# Reshaping a nanobody against a ParE-like toxin, swap by swap

The target, a ParE-like domain from a bacterial type II toxin-antitoxin system: MNKIIASNHFLKFKKKSPKKLQLEIDNEVKNIINNPEIGELKKGDLKTIRIYKFRYKAQFYLLSYEVKGKTLYLYLVGTHENYYKQLKRYLS

The starting nanobody: QVQLQESGGGLVQPGGSLRLSCSASGSNISNYTMGWYRQALGKQRELVANISDEGITLYIDSVKGRFTISRDNAKNMVYLQMNSLKPEDTAVYFCNAAEDLFGFLGSGSDYWGQGTQVTVSS

The site combines a strand near the target's N-terminus, including Lys3 to Ala6, with helical surface between Phe10 and Ile33. At the outset, nanobody Thr57 and Tyr59 in CDR2 pair with that strand through backbone hydrogen bonds, helped by side-chain contacts from framework residues Ile60, Asp61 and Lys64. Numbering is sequential along each chain, not an antibody scheme.

Every structure and binding effect here comes from computation, not measurement. Each candidate is built from the incumbent, the best design so far, and compared with it.

## Gly55Arg/Tyr59Gln

In CDR2, Gly55 grazes target Asn2, while Tyr59 lies against target Lys3 and Ile5. What do long polar side chains do here?

Result: The candidate is a far poorer predicted binder, with no reliable pose. Losing the ring or glycine's flexibility could be responsible.

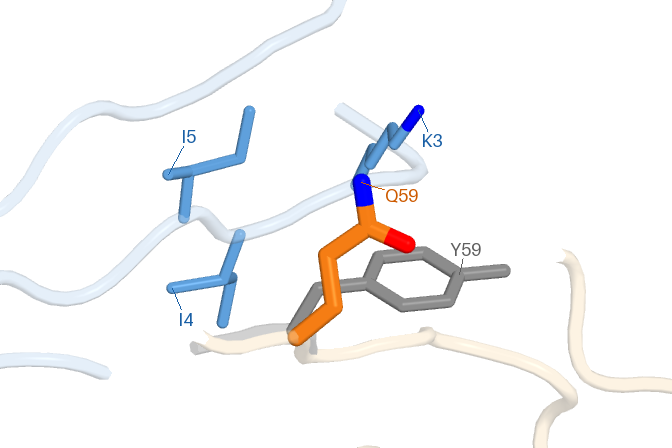
Tyr59Gln beside target Lys3, Ile4 and Ile5, with the old side chain gray, the new one orange and the target blue. Throughout, dashed lines are the polar contacts of just the one model drawn; the discussion ignores those that don't recur across predictions.

## Ile56Val

CDR2's Ile56 rests on target Ile4. What does removing one carbon do?

Result: The swap is expected to hurt. Valine still reaches Ile4, so the contacts offer no clear explanation.

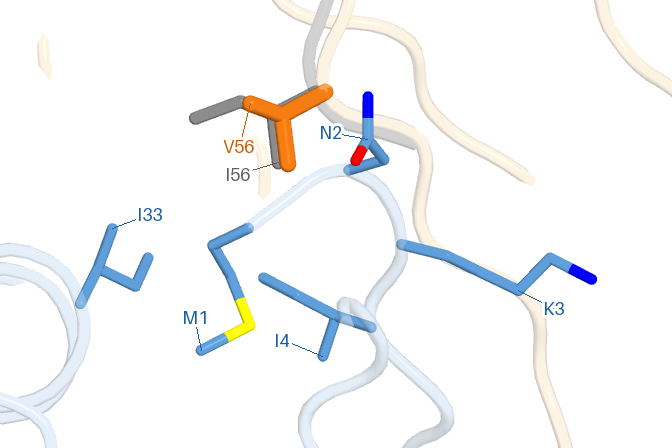
Ile56Val near target Asn2, Ile4 and Ile33.

## Gly55Arg/Leu58Glu

Gly55 skims target Asn2, and Leu58, also in CDR2, leans on target Ile4. How does a pair of charges fare?

Result: The calculation strongly disfavors it and finds no dependable pose. Glutamate seems a poor partner for isoleucine, though Arg55 may share the blame.

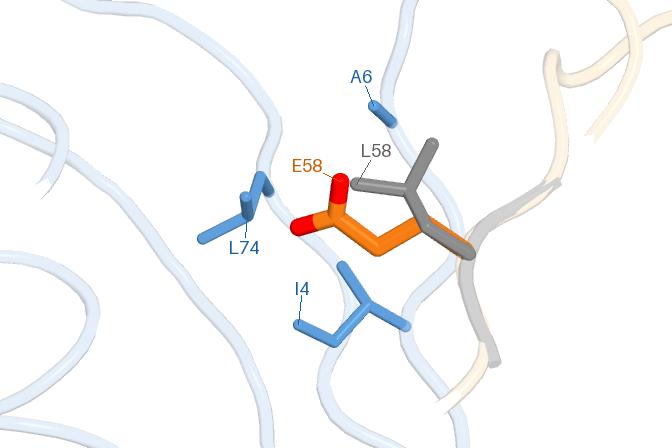
Leu58Glu overlaid on the earlier pose, with target Ile4, Ala6 and Leu74.

## Leu101Phe

Leu101 in CDR3 only brushes target Lys30. What difference does a ring make?

Result: This is a better predicted binder and becomes the incumbent. Phe101 settles against target Lys30 and Ile33, probably covering more of the nonpolar surface offered by the lysine's stem and the isoleucine.

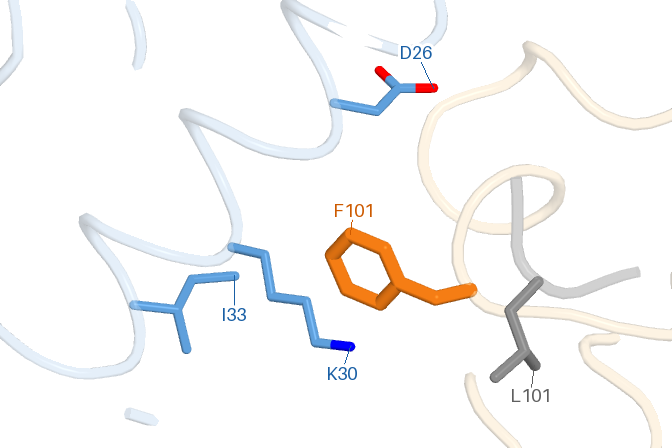
Leu101Phe with target Asp26, Lys30 and Ile33.

## Ile56Thr/Leu58Gly/Gly106Ala

Ile56 now contacts target Asn2, Leu58 meets target Ile4, and CDR3's Gly106 grazes target Lys14. What follows from trimming the first two and enlarging the third?

Result: The predicted effect is strongly negative, and no convincing pose emerges. Lost hydrophobic bulk in CDR2 is a plausible cause, but the swaps cannot be separated.

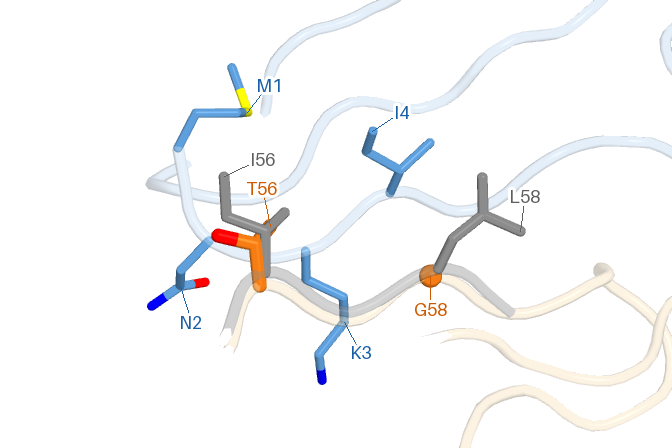
Ile56Thr/Leu58Gly overlaid on the earlier pose, beside target Met1 through Ile4.

## Leu58Gln

Leu58 covers target Ile4. How does a neutral polar residue of similar size compare?

Result: Glutamine is predicted to be very harmful, leaving the pose uncertain. This lone swap suggests that position 58 needs hydrophobic character as well as size.

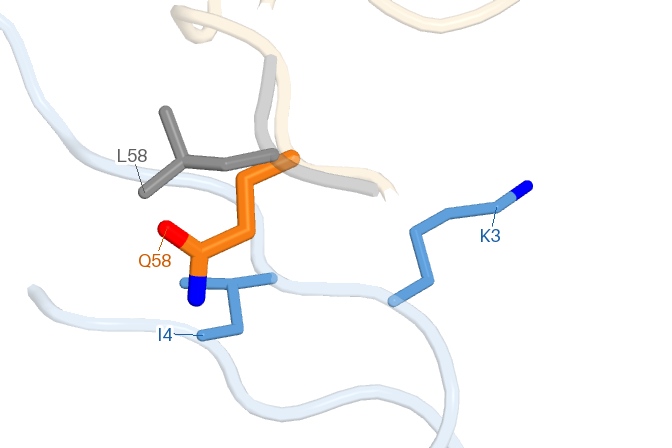
Leu58Gln overlaid on the earlier pose, beside target Lys3 and Ile4.

## Ile56Trp/Phe101Glu/Ser107Glu

Ile56 touches target Asn2, Phe101 lies on target Lys30 and Ile33, and CDR3's Ser107 hydrogen-bonds to target Lys14. What do a large ring and two acids bring?

Result: They are expected to hurt badly. Trp56 reaches target Met1, Asn2 and Ile33, and Glu101 forms a salt bridge with Lys30, but Glu107 only skims target Lys15 and Gln22. The additions may not repay the lost phenylalanine packing and serine hydrogen bond.

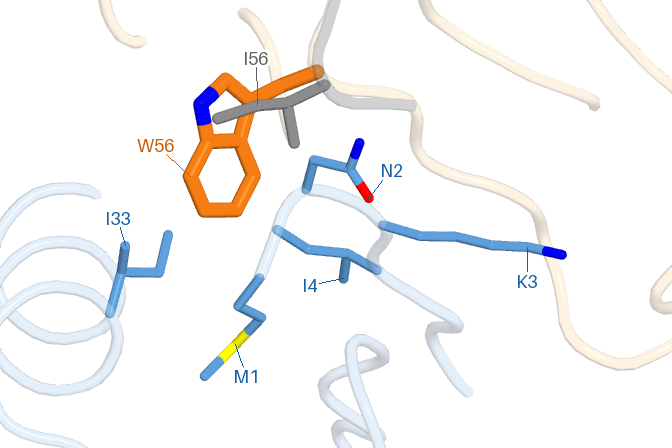
Ile56Trp with target Met1, Asn2, Ile4 and Ile33.

## Phe102Leu/Phe104Asp/Leu105Val

In CDR3, Phe102 contacts target Leu23, Asp26 and Asn27, and Phe104 contacts target Ile4. Leu105 meets target Asp26 and Val29, its backbone hydrogen-bonding to target Lys14. What happens when all three shrink?

Result: The calculation favors this candidate, making it the incumbent. Leu102 takes over the contacts with Asp26 and Val29 and adds a backbone hydrogen bond to Asp26, while Asp104 and Val105 merely brush target Gln22.

Elsewhere, nanobody Ile56, Leu58 and Asp100 gain contacts with target Ile33, Ala6 and Leu23, respectively, and nanobody Asp61 loses its packing against target Ile5. The slimmer loop seems to seat differently, though no single swap can take credit.

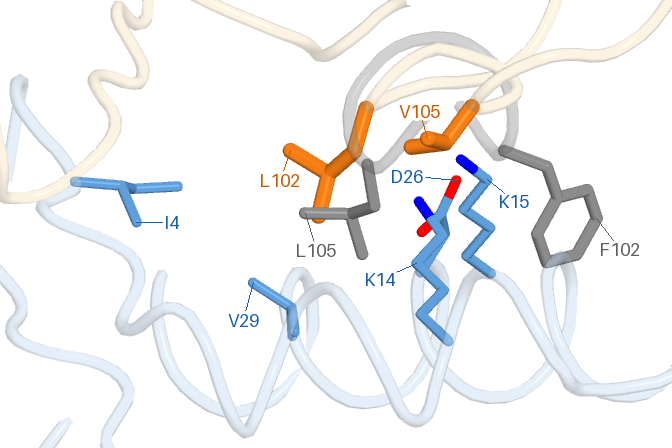
Phe102Leu/Leu105Val, with the old binder overlaid on the new pose, near target Lys14, Asp26 and Val29.

## Asp104Tyr

Asp104 makes only slight contact with target Gln22. What does returning to an aromatic residue do?

Result: Tyrosine gives a much poorer predicted binder with no trustworthy pose. The rearranged loop may lack room for a ring, or may benefit from an acid near the target's lysines.

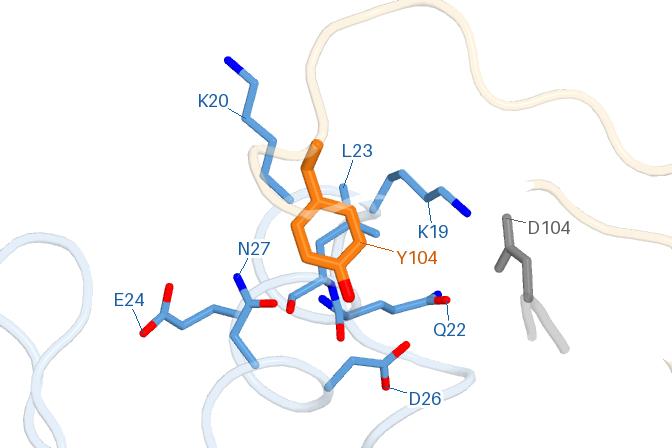
Asp104Tyr overlaid on the earlier pose, near target Lys19, Gln22, Leu23 and Asp26.

## Gly55Thr/Tyr59Glu/Asp100Asn

Gly55 grazes target Asn2, and Tyr59 lies along target Lys3 and Ile5. CDR3's Asp100 forms a salt bridge with target Lys19 and touches target Leu23. What comes of moving the negative charge to CDR2?

Result: The predicted effect is negative. Thr55 still only grazes Asn2, while Glu59 keeps the strand pairing and gains a salt bridge to Lys3. Asn100 gives up the Lys19 bridge, barely reaching Leu23 and target Asp26. The new ion pair apparently does not offset the other changes.

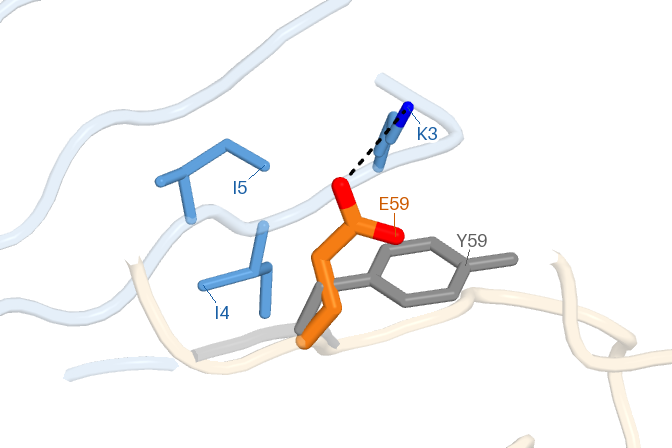
Tyr59Glu with target Lys3, Ile4 and Ile5.

## Asn28Ser

Asn28 in CDR1 has no lasting contact with the target. Does its identity matter?

Result: Serine is predicted to be harmless but no help, so the incumbent stays. It too remains clear of the target.

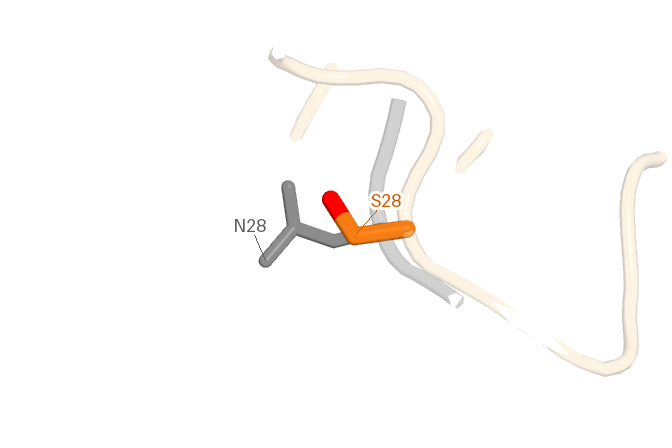
Asn28Ser, with no target residue close enough to draw.

## Asp53Ser/Asp100Gly

CDR2's Asp53 makes no steady target contact, whereas Asp100 engages target Lys19 and Leu23. What is the effect of removing both acids?

Result: The pair is expected to help and becomes the incumbent. Ser53 stays off the target, and Gly100 just skims Leu23 and target Asp26. However, nanobody Phe101 gains a backbone hydrogen bond to Asp26, and nanobody Leu102 reaches target Phe10 and Lys14. Glycine may let the loop settle closer, although Ser53 could also contribute.

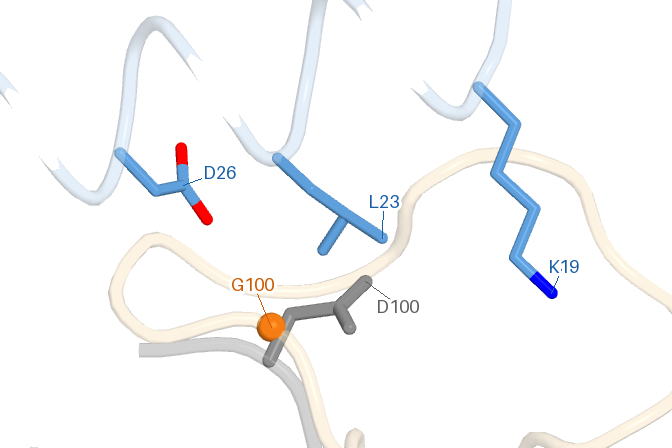
Asp100Gly with target Lys19, Leu23 and Asp26.

## Glu54Ser/Val105Ile

Glu54 in CDR2 has no persistent target contact, while Val105 now nestles against target Lys19, Gln22 and Leu23. What do one less charge and one more carbon at these positions do?

Result: The predicted effect is neutral, and the incumbent stands. Ser54 stays away from the target and Ile105 keeps valine's partners, consistent with little change.

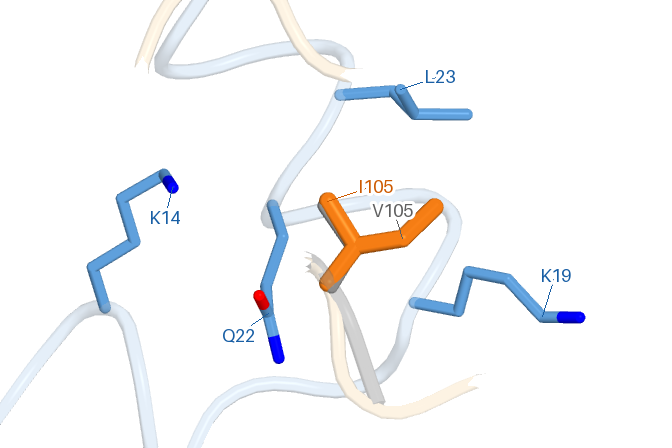
Val105Ile with target Lys14, Lys19, Gln22 and Leu23.

## Gly100Arg

Gly100 lightly touches target Leu23 and Asp26. How does a positive side chain fare near that acid?

Result: Arginine is disfavored by the calculation. It rests on Leu23, but nanobody Phe101 loses its hydrogen bond and packing with Asp26, and nanobody Leu102 loses target Phe10. The added side chain probably displaces its neighbors.

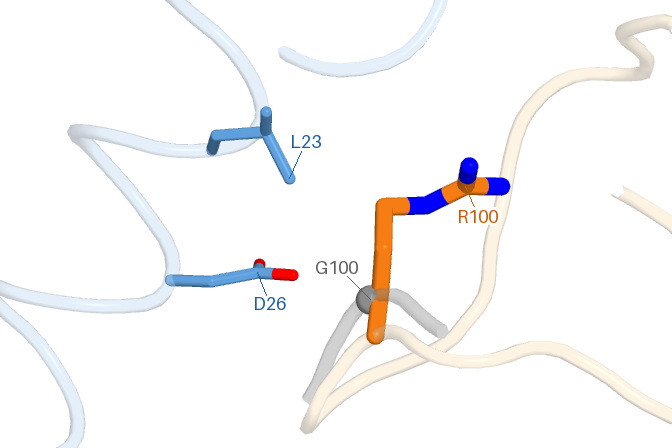
Gly100Arg with target Leu23 and Asp26.

## Leu58Val/Tyr59Phe/Val105Trp

Leu58 spans target Ile4 and Ala6, Tyr59 flanks target Lys3 and Ile5, and Val105 meets target Lys19, Gln22 and Leu23. What does a different set of hydrophobic shapes do?

Result: The combination is predicted to be very harmful. Phe59 preserves tyrosine's contacts, but Val58 no longer reaches Ala6, and Trp105 moves to target Leu11 and Lys14. Nanobody Ile56 loses target Ile33, and nanobody Leu102 loses target Phe10 and Lys14. Tryptophan may be unseating CDR3, though its role is not isolated.

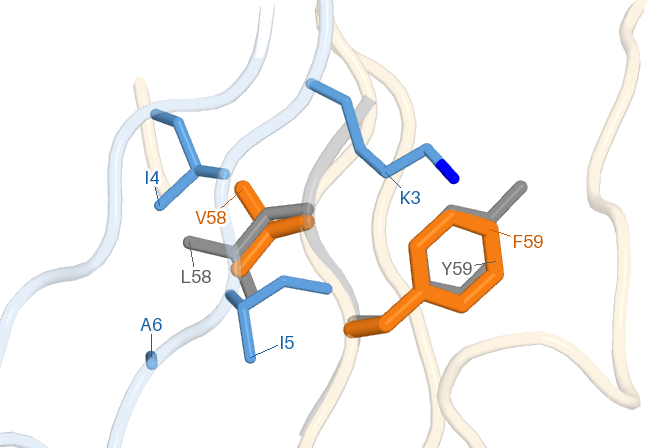
Leu58Val/Tyr59Phe along target Lys3 through Ala6.

## Thr57Gln

Thr57 pairs backbone to backbone with target Asn2 and Ile4, and its side chain hydrogen-bonds to Asn2's backbone. How does glutamine compare?

Result: Predicted binding is about the same, so the incumbent remains. Gln57 drops the side-chain bond but retains the backbone pairing, which appears to be what counts.

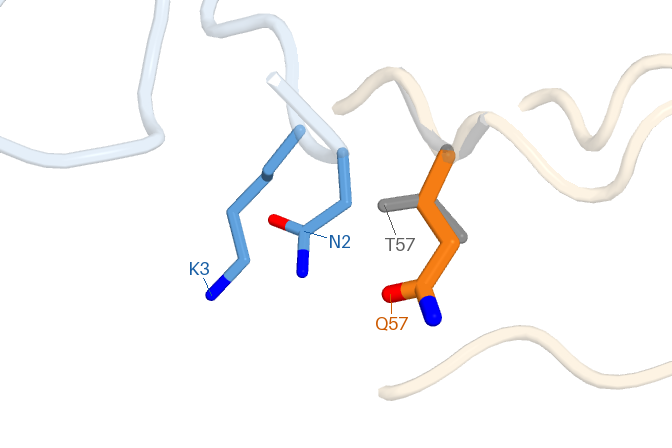
Thr57Gln with target Asn2 and Lys3.

## Gly100Asp

Gly100 sits at the edge of target Leu23 and Asp26. What happens if aspartate returns while nanobody Ser53 stays?

Result: This reversal is expected to hurt greatly. The pose shifts, leaving Asp100 grazing target Asn8. Nanobody Ile60 loses target Leu11, and nanobody Phe101 loses its hold on Asp26. With both an acid and a base faring worse, glycine's small size or flexibility is the likely advantage.

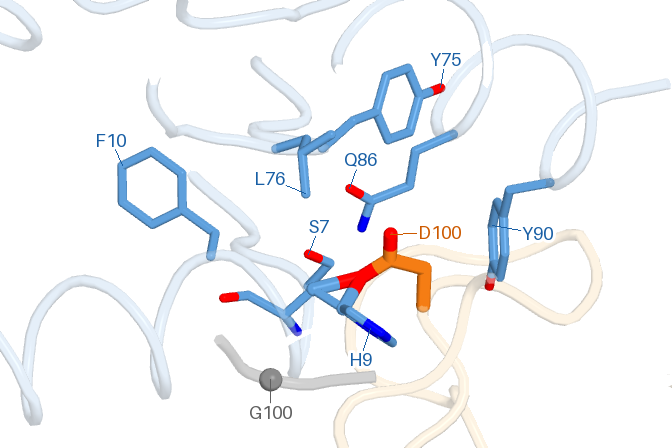
Gly100Asp, with the old binder overlaid on the new pose, near target Ser7, His9 and Phe10.

## The final design

The best design carries Asp53Ser/Asp100Gly/Leu101Phe/Phe102Leu/Phe104Asp/Leu105Val. It is a far better predicted binder than the start, with a confidently modelled interface.

Its sequence: QVQLQESGGGLVQPGGSLRLSCSASGSNISNYTMGWYRQALGKQRELVANISSEGITLYIDSVKGRFTISRDNAKNMVYLQMNSLKPEDTAVYFCNAAEGFLGDVGSGSDYWGQGTQVTVSS

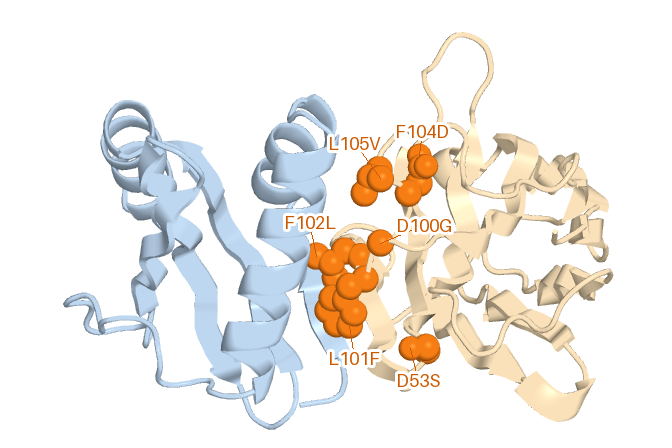
The final complex, with the target pale blue, the nanobody pale orange and the changed side chains as orange spheres.

## What this target wants

Along the target's strand, the predictions favor backbone pairing through nanobody positions 57 and 59, with some side-chain freedom at 57. They prefer isoleucine at 56 and leucine at 58, covering target Ile4 and reaching Ile33 and Ala6. Every leading design keeps Gly55 and Tyr59, with framework Ile60 and Lys64 supporting the final interface.

On the helical surface, they favor glycine at nanobody position 100, followed by Phe101 against target Lys30 and Ile33 and Leu102 against target Phe10, Lys14 and Val29. Both of these hydrophobic residues hydrogen-bond to target Asp26 through their backbones. Aspartate suits position 104, and a compact branched side chain suits 105.

The calculations argue against shortening 56, making 58 polar, placing a charged side chain at 100 or putting tyrosine at 104. On this lysine-rich target, a new salt bridge is no guarantee of better predicted binding, and snug hydrophobic contacts with intact backbone hydrogen bonds appear to matter more.